# Tuning a minibinder for a Xanthomonadaceae JAB domain protein

Target, a JAB domain-containing protein: MGDPDSCGAYFRLRLGNEEREHFEAAFLDSRNRLIATERLFSGTIDGAQVSPRIVAQRALALNATAVVLAHNHPSGHPEPSSADRAITAHLKDILQILDVRLLDHFVVTADQAVSLAVRGML

Starting binder, 70 residues: MSEAARRSRSIRILIRKAQRLIEEFRESGNSKDRATIRRRIRVLLDIAKDDEDDEEVREVKKELRAILAQ

The site lies mainly on two helical stretches of the target, Arg53 to Leu62 and Asp93 to Leu98, with Asn63 and Asp99 in loops. All structures and outcomes here come from computer prediction, and none is measured.

Each trial makes one swap in the baseline, the best binder so far, and only an improvement is carried forward. The first baseline is the starting design, which has no reliable placement on the target.

## The binder's second helix and adjoining loop

Trial 1. Does swapping isoleucine 47 to glutamine retain, exceed or fall short of the baseline's predicted binding?

Result: It falls short. A hydrophobic side chain becomes polar, but neither version docks reliably, so contacts cannot explain the drop.

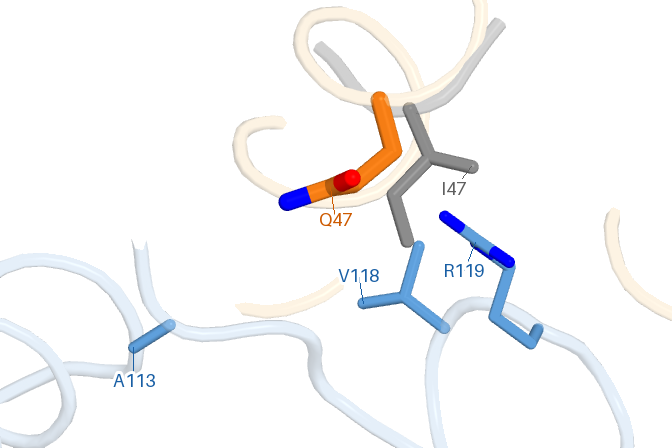
Isoleucine 47 to glutamine, with the old binder laid onto the new pose: old side chain gray, new orange, and target Ala113, Val118 and Arg119 blue. Each close-up shows one of several predicted models, with close polar atoms joined by dashes; only those that persist from model to model count as bonds in the text.

Trial 2. Does swapping aspartate 50 to serine make a poorer binder?

Result: No, a roughly equivalent one is predicted. The loop loses a negative charge, and the binder's placement remains uncertain.

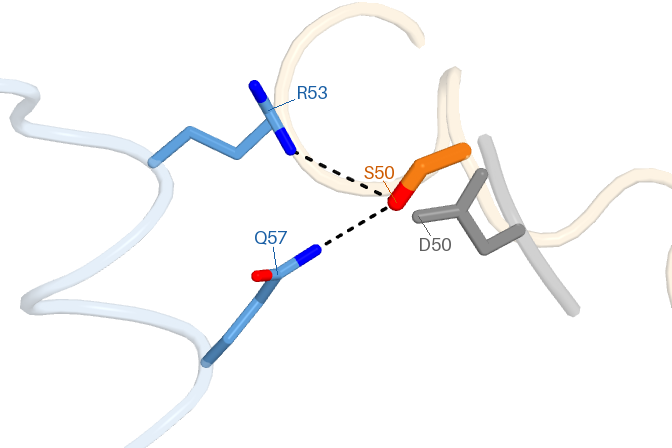
Aspartate 50 to serine, with target Arg53 and Gln57.

Trial 3. Would swapping isoleucine 47 to valine give a firmer hold?

Result: No, the modelled hold is about the same. A credible pose does appear, with Val47 against target Ala56 and Gln57 and a backbone hydrogen bond to Gln57. Without an overall gain, Ile47 stays.

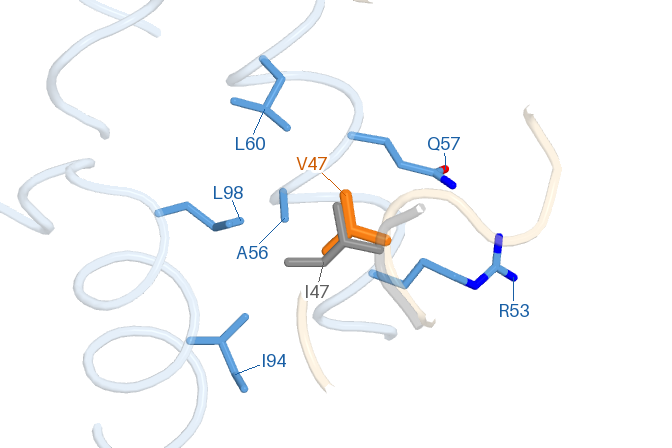
Isoleucine 47 to valine, with target Ala56, Gln57 and nearby residues.

Trial 4. After swapping arginine 40 to isoleucine, is binding more or less avid?

Result: Less avid, the prediction suggests. A long, charged side chain becomes branched and hydrophobic. With no dependable pose before or after, the cause is unclear.

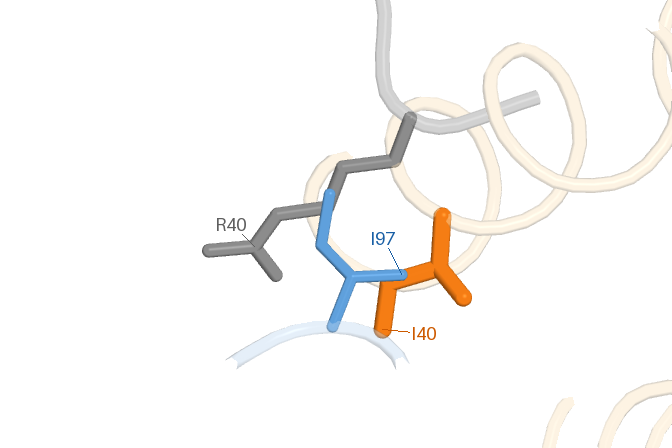
Arginine 40 to isoleucine, with target Ile97.

## The binder's first helix

Trial 5. What happens to binding on swapping lysine 17 to histidine?

Result: Predicted binding likely stays put. Neither version settles on the target, so this says little about what the position needs.

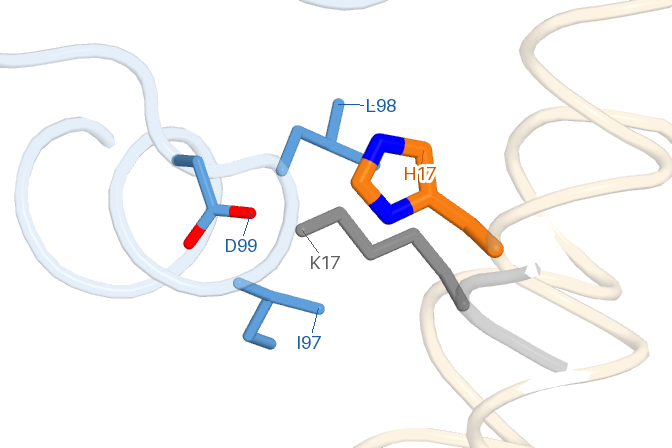
Lysine 17 to histidine, with target Ile97, Leu98 and Asp99.

Trial 6. Does swapping serine 10 to alanine retain, exceed or fall short of the baseline's predicted binding?

Result: It exceeds it, and Ala10 joins the baseline. The binder now docks convincingly, with Ala10 against target Leu60. Removing the hydroxyl probably suits this hydrophobic neighbour, and alanine also favors a helix more than serine does.

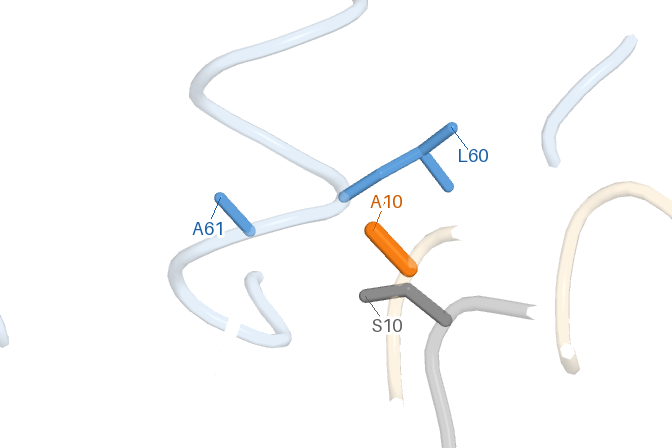
Serine 10 to alanine, with target Leu60 and Ala61.

## Position 47 on the second helix

Trial 7. Does swapping isoleucine 47 to threonine make a poorer binder?

Result: No, an about equal one is predicted, so Ile47 stays. Isoleucine rests on target Ala56 and Leu98, and threonine on Ala56 and Gln57. Both make the backbone hydrogen bond to Gln57.

Elsewhere, binder Ala10 reaches target Ala61, binder Val43 meets target Leu98, and binder Asp46 pairs with target Arg53. Binder Arg20 loses its salt bridge to target Asp99. These shifts may balance out.

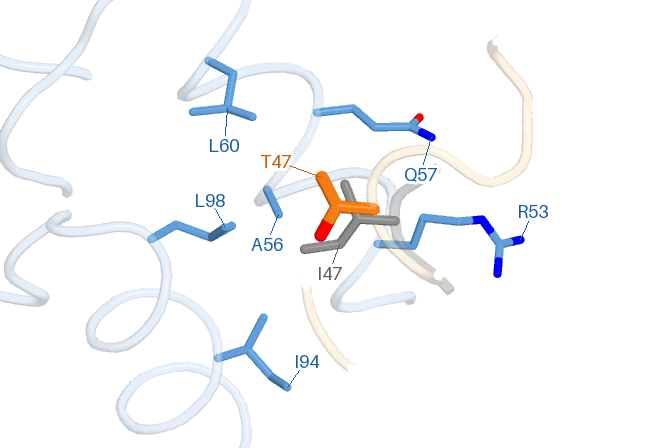
Isoleucine 47 to threonine, with target Ala56, Gln57, Leu98 and nearby residues.

Trial 8. Would swapping isoleucine 47 to aspartate give a firmer hold?

Result: No, the modelled hold is far weaker, and the pose becomes unreliable. Burying a charge against target Ala56 and Leu98 would strip it of water, probably a much greater cost than accommodating threonine's neutral hydroxyl.

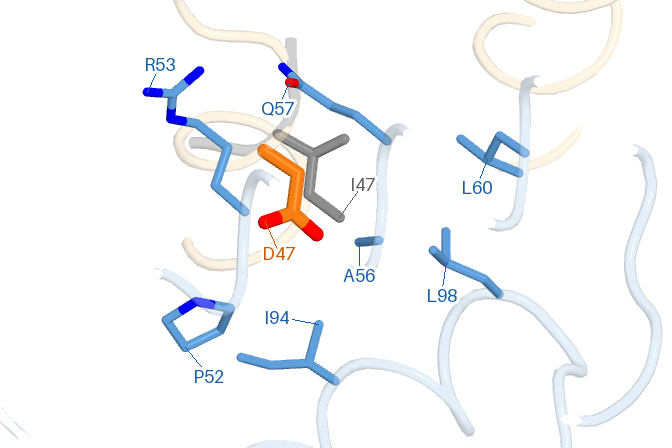
Isoleucine 47 to aspartate, laid onto the baseline pose, with target Ala56, Gln57, Leu98 and nearby residues.

## The first helix and the loop

Trial 9. After swapping arginine 6 to tryptophan, is binding more or less avid?

Result: Less avid, by prediction. Arg6 lies against target Ala61 and Leu62, whereas the variant has no dependable placement. A broad, rigid ring may not fit where arginine's flexible chain does.

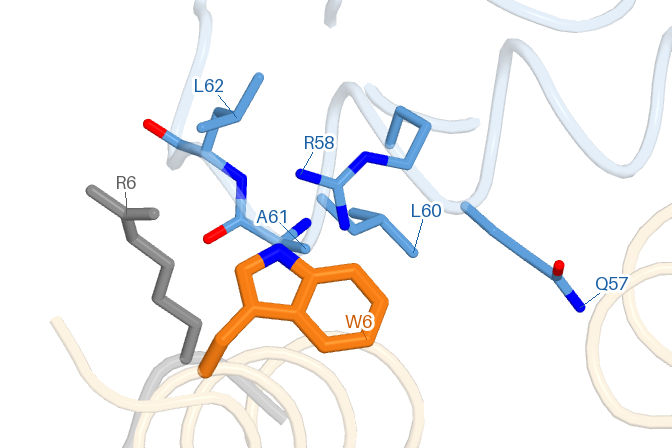
Arginine 6 to tryptophan, laid onto the baseline pose, with target Ala61, Leu62 and nearby residues.

Trial 10. What happens to binding on swapping alanine 10 to leucine?

Result: Predicted binding likely goes down. The pose that sets Ala10 against target Leu60 is no longer trustworthy. Since serine also fares worse than alanine, this spot seems to need a side chain both small and nonpolar.

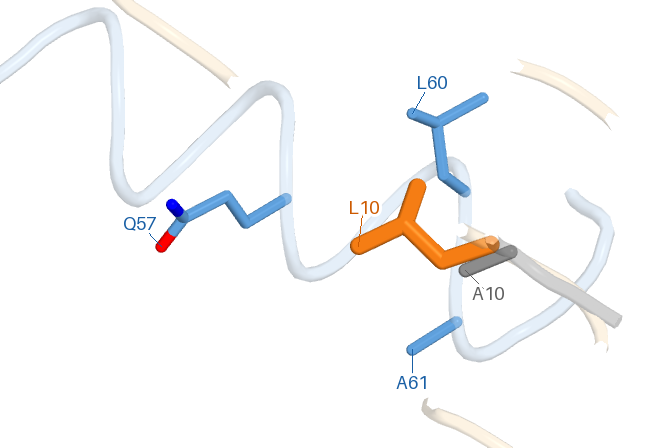
Alanine 10 to leucine, laid onto the baseline pose, with target Gln57, Leu60 and Ala61.

Trial 11. Does swapping aspartate 50 to glutamate retain, exceed or fall short of the baseline's predicted binding?

Result: It roughly retains it, and Asp50 stays. Either acid forms a salt bridge with target Arg53, so the extra length appears tolerable. The bridge from binder Arg20 to target Asp99 disappears without evident cost.

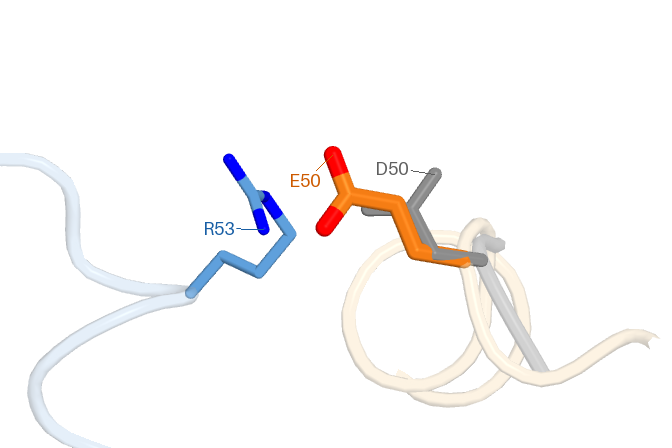
Aspartate 50 to glutamate, with target Arg53.

Trial 12. Does swapping glutamate 3 to tyrosine make a poorer binder?

Result: Yes, a poorer one is predicted. Glu3 forms a salt bridge with target Arg58, which neutral tyrosine cannot do, and the variant's placement is uncertain. The charge pair may help anchor this end of the helix.

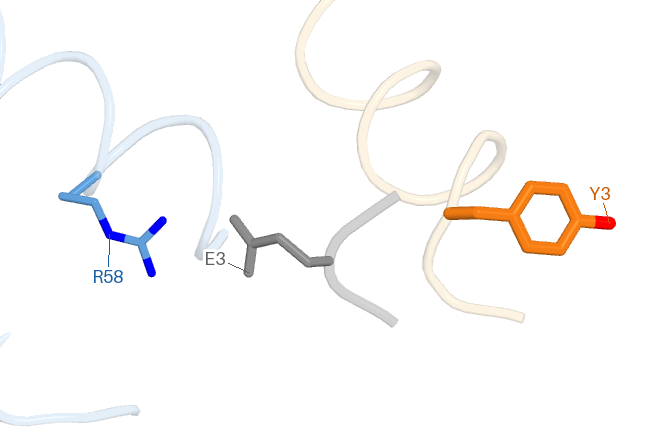
Glutamate 3 to tyrosine, laid onto the baseline pose, with target Arg58.

Trial 13. Would swapping lysine 17 to phenylalanine give a firmer hold?

Result: No, the modelled hold is much weaker, with no credible pose. Lys17 leans on target Leu98, hydrogen bonds to its backbone and forms a salt bridge with target Asp99. Phenylalanine can make neither polar link, which probably explains the loss. Histidine's neutral outcome comes from a design with no settled pose to lose.

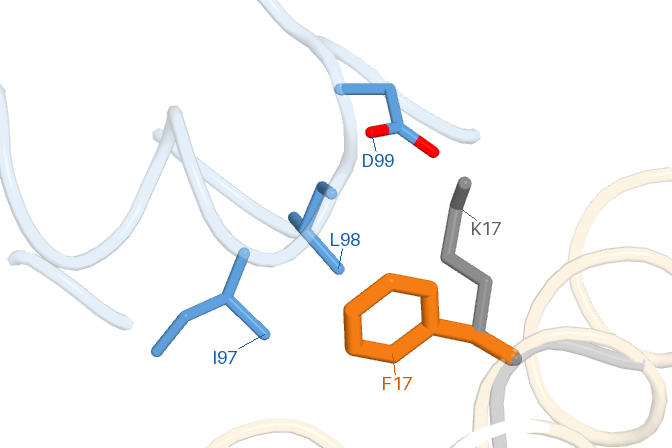
Lysine 17 to phenylalanine, laid onto the baseline pose, with target Ile97, Leu98 and Asp99.

## Across both helices and the loop

Trial 14. After swapping isoleucine 47 to valine, now alongside Ala10, is binding more or less avid?

Result: Less avid in the prediction, although the same swap is neutral in the starting design. Valine keeps target Ala56 and the backbone hydrogen bond to Gln57 but misses Leu98. That alone cannot explain the drop, because threonine misses Leu98 too. The threonine variant's added contacts may make the difference.

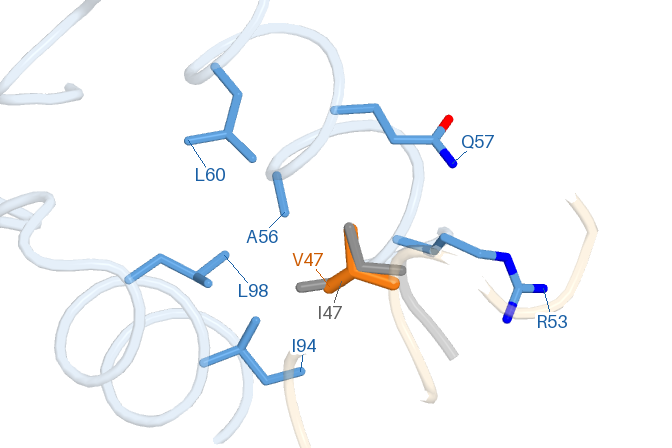
Isoleucine 47 to valine, with target Ala56, Gln57, Leu98 and nearby residues.

Trial 15. What happens to binding on swapping glutamine 19 to aspartate?

Result: Predicted binding likely falls. Neither residue touches the target consistently, so contacts offer no explanation. Aspartate is a poor helix former and may unsettle the first helix.

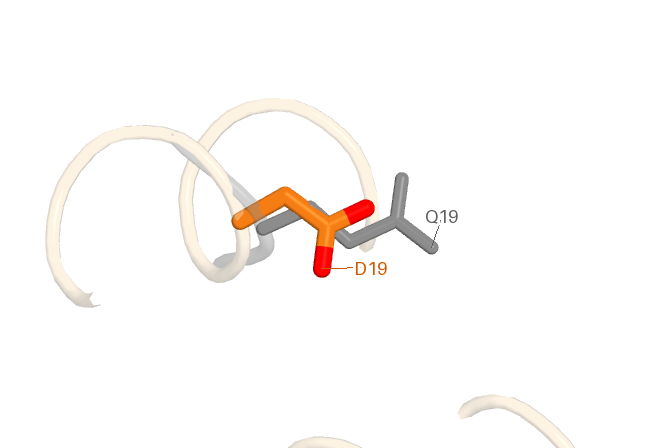
Glutamine 19 to aspartate, with no target residue close enough to draw.

Trial 16. Does swapping aspartate 51 to tyrosine retain, exceed or fall short of the baseline's predicted binding?

Result: It far exceeds it, and Tyr51 joins the baseline. Asp51 has no lasting target contact, whereas Tyr51 lies against target Gln57.

Binder Asp50 also gains a hydrogen bond to Gln57. Binder Ala10 reaches target Ala61 and binder Leu14 meets target Leu60, while binder Lys49 stops resting on target Arg53. The ring probably extends the buried surface and helps seat the whole binder.

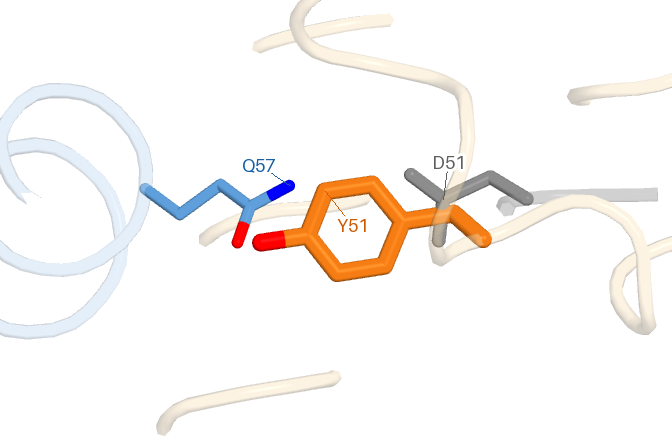
Aspartate 51 to tyrosine, with target Gln57.

## The whole interface

The best design carries two swaps, serine 10 to alanine and aspartate 51 to tyrosine. It docks with confidence and is predicted to bind far better than the start.

Final binder: MSEAARRSRAIRILIRKAQRLIEEFRESGNSKDRATIRRRIRVLLDIAKDYEDDEEVREVKKELRAILAQ

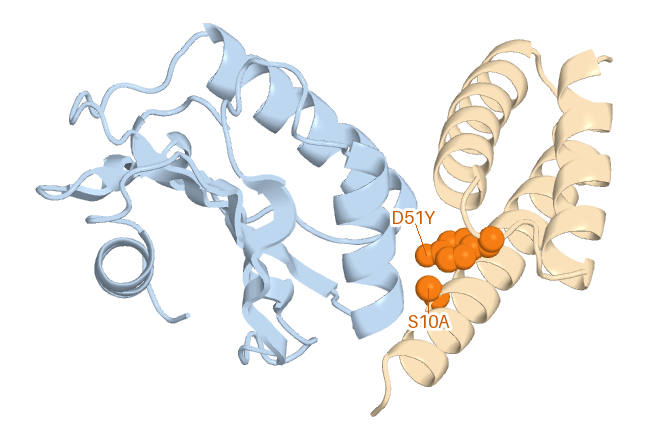
The final complex, with the target pale blue, the binder pale orange and the side chains that differ from the start as orange spheres.

What does this target want from a binder?

The predictions favor a hydrophobic centre. A small alanine at binder position 10 fits against target Leu60 and Ala61, and isoleucine at 47 covers Ala56 and Leu98, with threonine tolerated. Binder Ile13 and Leu14 also meet Leu60, and binder Val43 meets Ile94 and Ile97, though no trial tests these three.

Around that centre, they favor tyrosine at 51 against target Gln57 and complementary charges: Glu3 for target Arg58, Lys17 for Asp99, and either acid at 50 for Arg53. The long arginines at 6 and 40 are worth keeping, lying against target Ala61 and Leu62 and against Ile97 respectively. Untested binder Arg9 hydrogen bonds to the backbone of target Ala61, and untested Arg39 pairs with target Asp93.

The predictions argue against serine or leucine at 10, aromatic replacements for Glu3, Arg6 or Lys17 in the docked binder, and aspartate at 19. At 47, they disfavor glutamine, valine once Ala10 is present, and above all aspartate.